# Editing a nanobody against an Enterobacteriaceae exclusion protein

The starting design was a 117-residue nanobody, modelled against a largely helical patch on an exclusion protein from Enterobacteriaceae.

Target: MASVFTPEQREELKARIIGLVHRNKRMTMSQLERATGAGWHTVRRCLVDVVACGDLYISGKYGVFVSEQAYQAWCKTLKKADPALGPEVT

Starting nanobody: QVQLVESGGGLVQAGDSLRLSCAASGRTDSIAAMGWFRQAPGKERERVASIIVEDDRLDYADSVKGRFTISRDNAKRTLYLQMNTLKPEDTAVYYCAAITEDLIMYWGQGTQVTVSS

Numbering is sequential along each chain rather than following an antibody scheme. All structures and effects on binding here were predicted computationally, and none was measured.

From CDR3, L103 nestled among the target's M29, R44, L47 and I58, while I99 and M105 rested on target V51. CDR1's A32 touched target V48. CDR2's S50 and framework R47 hydrogen-bonded to the backbone of target A52 and C53, respectively. The nanobody's R45, E54, R57 and E101 formed salt bridges with the target's E68, R45, D49 and R44, in that order.

Each candidate was compared with the parent, meaning the best design up to that point. Edited positions always belong to the nanobody.

## E54→Y + I99→W

In the parent, E54 paired with target R45 and I99 touched target V51. Placing aromatics at both was computed to be unfavorable. No reliable pose emerged, so neither edit can be blamed individually, although tryptophan may be too bulky for the space beside V51.

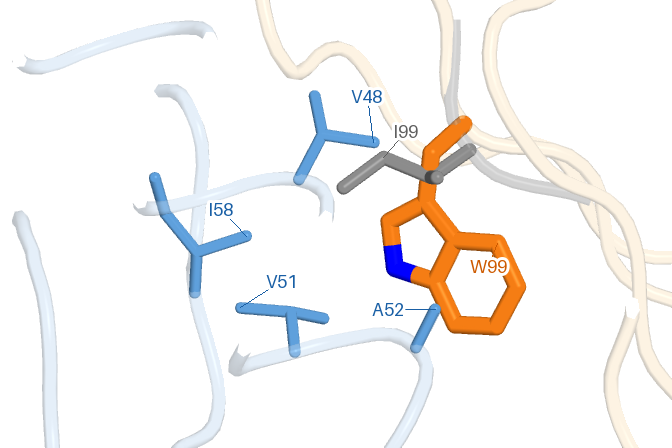
I99→W near target V48, V51, A52 and I58, with the old side chain gray, the new one orange and target residues blue. Each close-up shows one of several predicted models, with close polar atoms joined by dashes; the description keeps to bonds found in a majority of the models.

## S50→Y + L103→Y

S50 bonded to the backbone of target A52, and L103 occupied the hollow lined by target M29, R44, L47 and I58. The double tyrosine candidate was computed to be strongly unfavorable. Its placement was uncertain, and crowding at either site is plausible.

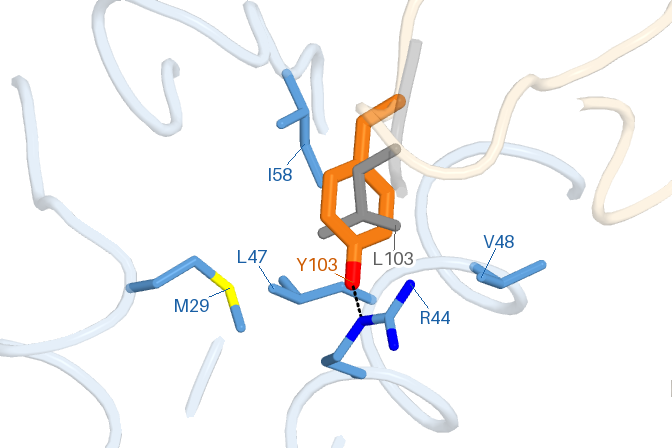
L103→Y beside target M29, R44, L47 and I58.

## L103→Y

Here only the leucine in that hollow changed. This too was computed to be very unfavorable, with no dependable pose. Tyrosine at 103 was therefore enough to disrupt the model, perhaps because a rigid ring with a hydroxyl fits poorly where a compact hydrocarbon sat.

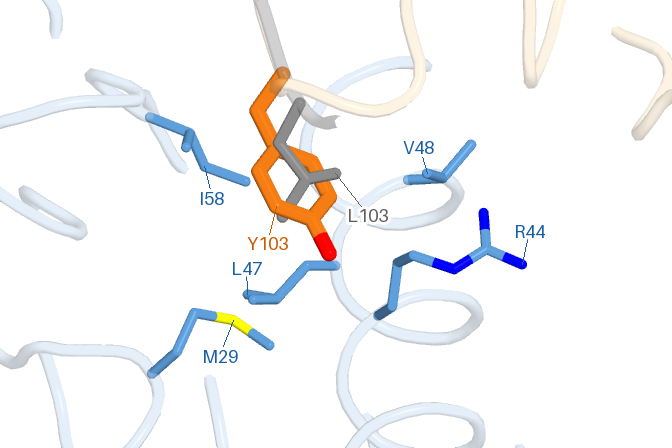
The single edit L103→Y among target M29, R44, L47 and I58.

## R57→Q + L103→N

R57 formed a salt bridge with target D49 but also lay near the like-charged target K14, while L103 filled the hollow. Two neutral amides were computed to be highly unfavorable, and the complex was poorly defined. Burying asparagine among greasy side chains would probably be costly, though the edits were not separated.

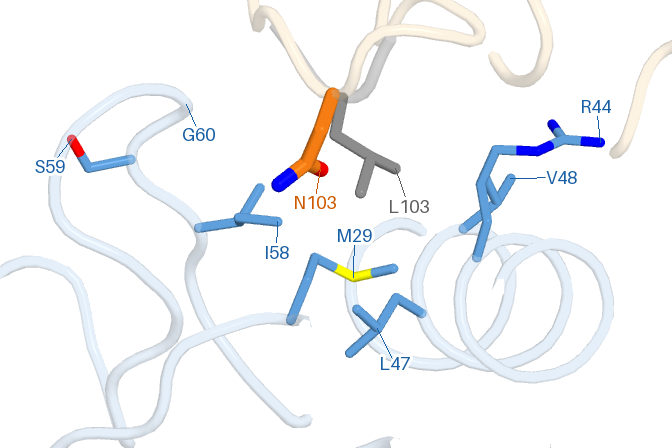
L103→N, overlaid on the parent's pose, with target M29, R44, L47 and I58.

## R57→G + L103→I

This candidate removed the arginine facing target D49 and exchanged the hollow's leucine for its isomer. The pair was computed to be unfavorable by a wide margin and yielded no trustworthy pose. Isoleucine branches closer to the backbone and may fit differently, but glycine could also have loosened CDR2.

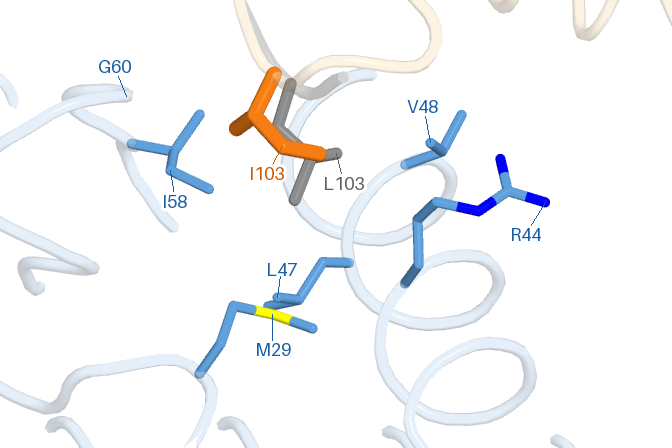
L103→I, overlaid on the parent's pose, near target M29, R44, L47 and I58.

## S50→G

The serine both touched target A52 and hydrogen-bonded to its backbone. Removing its side chain was computed to be sharply unfavorable. With no settled pose to inspect, one can only infer that glycine left a gap or made the strand too flexible.

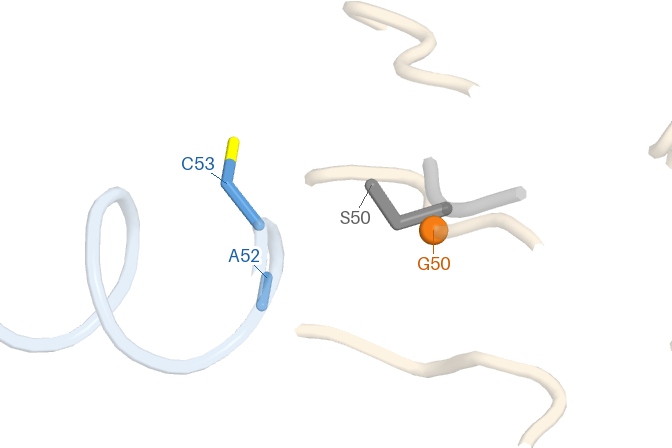
S50→G next to target A52 and C53.

## L103→K

Lysine replaced the leucine lying against target M29, R44, L47 and I58. The change was computed to be severely unfavorable, and the nanobody could not be placed with confidence. A positive charge in a mostly nonpolar site, next to R44, is a likely cause.

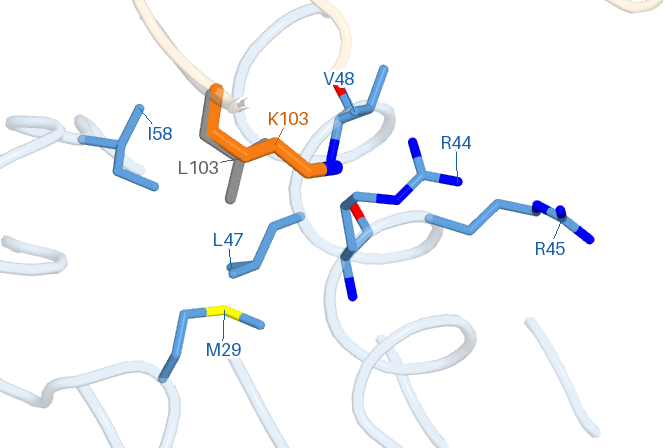
L103→K, overlaid on the parent's pose, with target M29, R44, L47 and I58.

## S50→G + D59→L

S50 and D59 touched the neighboring target residues A52 and C53, respectively. Together the edits were computed to be unfavorable, though less so than S50→G alone.

G50 made no consistent contact, but L59 covered both A52 and C53, which may have partly made up for the missing serine. Elsewhere, nanobody E101 lost its salt bridge to target R44, and nanobody R57 approached another positive residue, target R10.

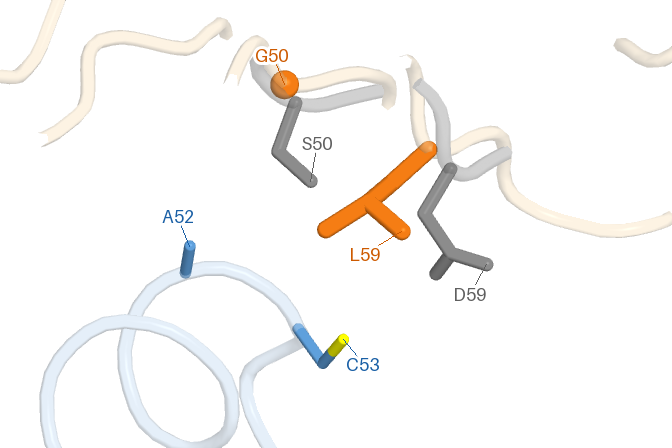
S50→G + D59→L beside target A52 and C53.

## E54→N

E54 leaned on target R45 and paired with its charge. Asparagine was computed to be roughly neutral. N54 had no lasting contact with the target, suggesting that this salt bridge contributed little, as is common for pairs exposed to water.

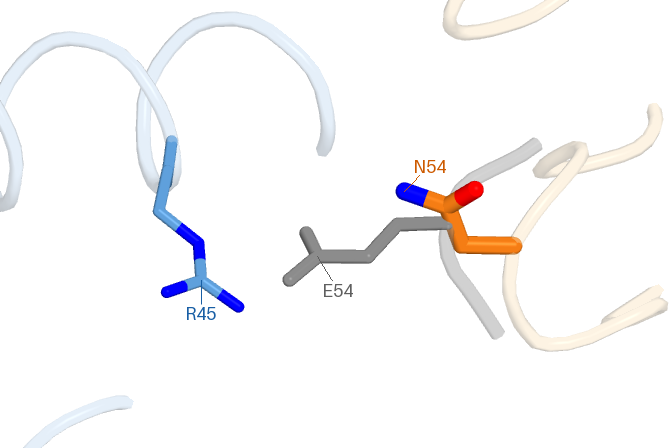
E54→N near target R45.

## R57→K + D59→S

R57 sat between target D49 and K14, and D59 touched target C53. The computed effect was essentially no change. K57 lost the salt bridge yet stayed near K14, and S59 only grazed C53. Neither original contact appeared essential.

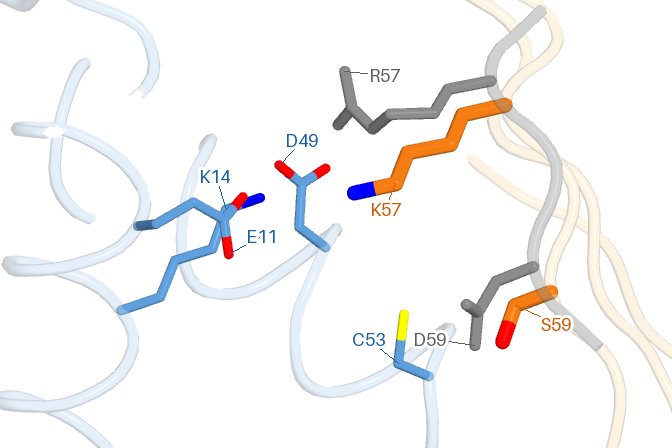
R57→K + D59→S with target K14, D49 and C53.

## S50→D

Aspartate replaced the serine that bonded to the backbone of target A52. It was computed to be markedly unfavorable, leaving the pose unresolved. A charge may be hard to accommodate so close against the target, where it would have to shed water.

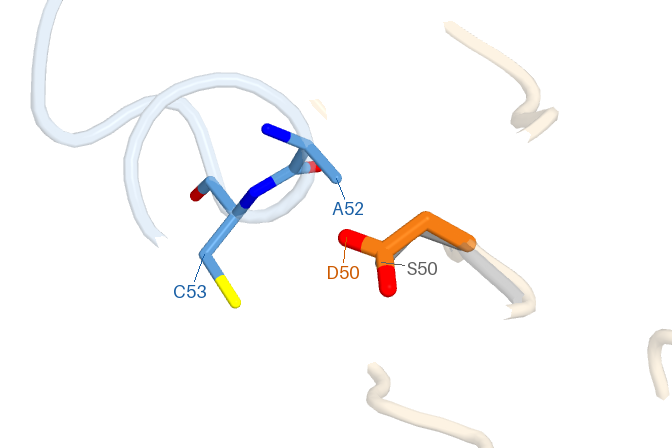
S50→D, overlaid on the parent's pose, beside target A52 and C53.

## I99→L

The isoleucine touched target V51. Its isomer was computed to be favorable, and this candidate became the parent.

L99 reached target V48 as well as V51. Nanobody I52 also gained contact with target A52, while nanobody M105 came away from V51. Moving the branch point outward probably let the side chain cover the two valines better without adding bulk.

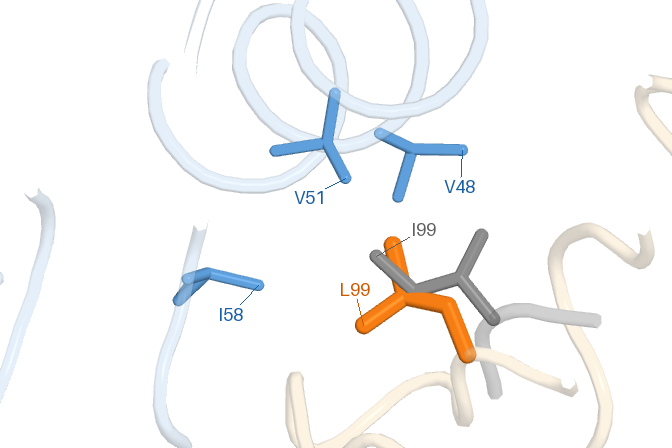
I99→L among target V48, V51 and I58.

## L99→N + L103→Y

The new L99 lay across target V48 and V51, with L103 still in its hollow. Replacing both was computed to be strongly unfavorable, and no credible pose remained. L103→Y had already been disruptive alone, so this says little about asparagine at 99.

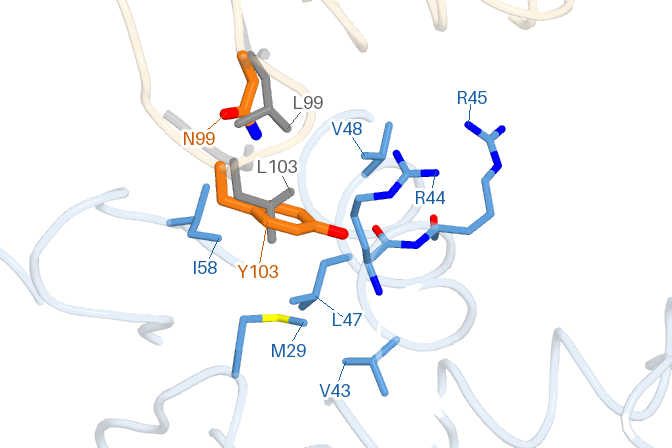
L99→N + L103→Y, overlaid on the parent's pose, near target M29, R44, L47, V48 and I58.

## L99→F

Phenylalanine took over from the leucine on target V48 and V51. The computed result was very unfavorable.

F99 kept both valines and even reached target I58, while nanobody R47 lost a contact with target G54. These contacts do not explain so large a drop. The ring may have strained the fit, which would be consistent with the earlier tryptophan candidate.

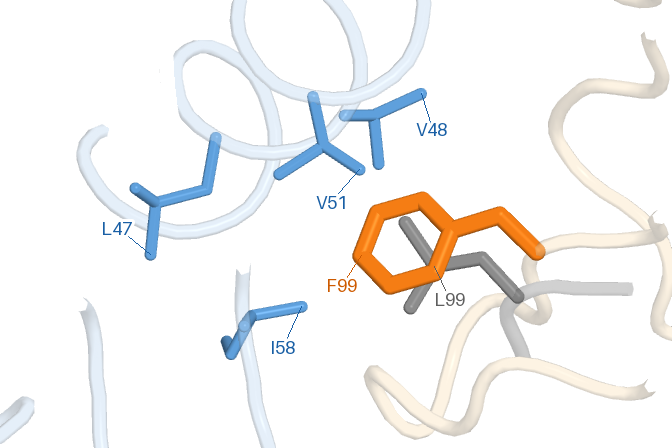
L99→F against target L47, V48, V51 and I58.

## S50→N + E101→L

S50 held its hydrogen bond to target A52, and E101 its salt bridge to target R44. The combination was computed to be favorable, and both edits joined L99 in the new parent.

N50 still rested on A52 but without the hydrogen bond, and L101 only brushed target W40 and R44. Nanobody I52 lost touch with target D49 and A52, as did nanobody R47 with target G54. The contacts offer no clear reason for the gain, and neither edit was tried alone. Still, asparagine's tolerance suggests that position 50 needed a modest, uncharged side chain more than that particular bond.

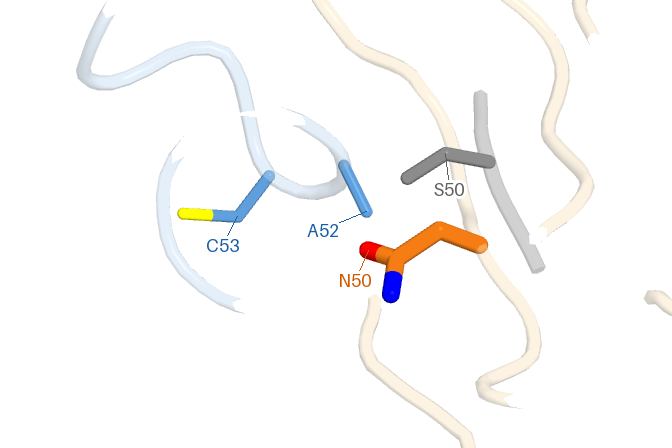
S50→N beside target A52 and C53.

## R57→D + L103→M

R57 still paired with target D49 near K14, and L103 still filled the hollow. Charge reversal plus methionine was computed to be heavily unfavorable.

D57 made no stable contact. M103 retained target R44, L47 and I58 but traded M29 for V48. Either a poorer fit there or a negative charge near D49 could be responsible.

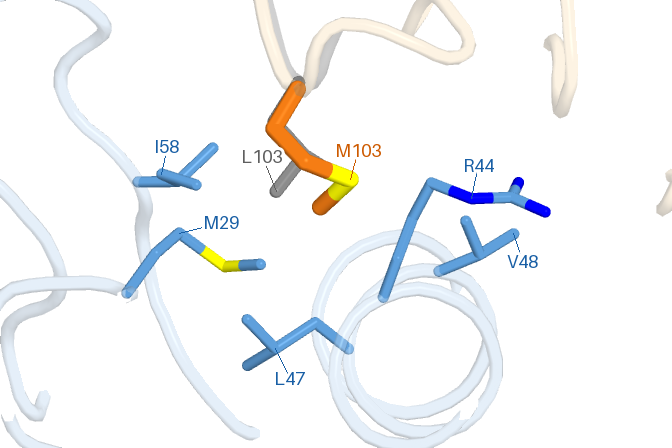
L103→M among target M29, R44, L47, V48 and I58.

## L103→Q

Glutamine replaced the leucine contacting target M29, R44, L47 and I58. This was computed to be unfavorable by a large margin, with no convincing pose. Even an uncharged polar group seems ill suited to the hollow.

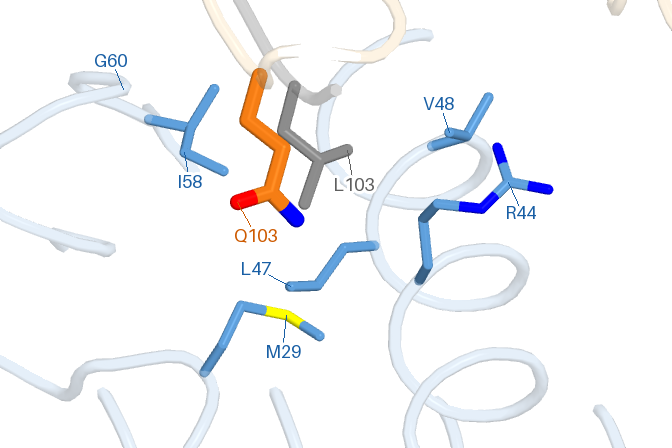
L103→Q with target M29, R44, L47 and I58.

## The resulting design

The best design overall carried S50→N + I99→L + E101→L. It was computed to be far more favorable than the start, although its interface was predicted with only moderate confidence.

Final nanobody: QVQLVESGGGLVQAGDSLRLSCAASGRTDSIAAMGWFRQAPGKERERVANIIVEDDRLDYADSVKGRFTISRDNAKRTLYLQMNTLKPEDTAVYYCAALTLDLIMYWGQGTQVTVSS

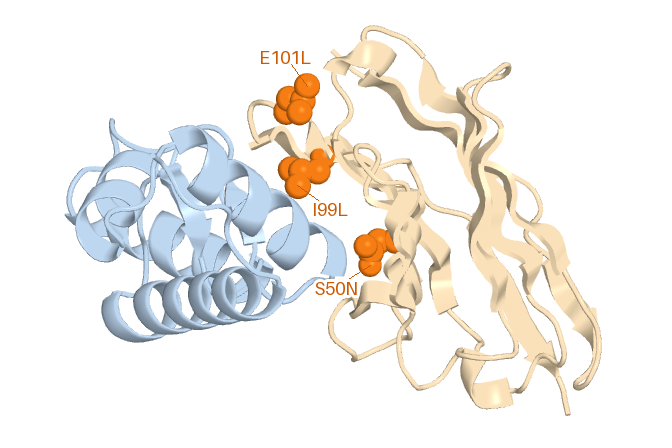
The whole final complex, with the target pale blue, the nanobody pale orange and side chains that differ from the start as orange spheres.

## What this target wants from a binder

The predictions favor two well-fitted CDR3 leucines. L103 belongs in the hollow formed by target M29, R44, L47 and I58. Tyrosine, lysine and glutamine were each disruptive there, and asparagine, isoleucine and methionine fared poorly alongside edits at 57. L99 best covered target V48 and V51, where aromatic rings are better avoided.

Facing target A52, the predictions favor a small, neutral polar residue at 50: serine, or asparagine when accompanied by L101. Glycine and aspartate should be avoided there.

The salt bridges from nanobody positions 54, 57 and 101 looked dispensable, since each could be lost in a candidate that matched or beat its parent. The framework contacts with target C53, E68 and Q69 persisted but were never tested by editing. Overall, the modelled interface rewarded a close nonpolar fit more than extra bulk or charge pairing.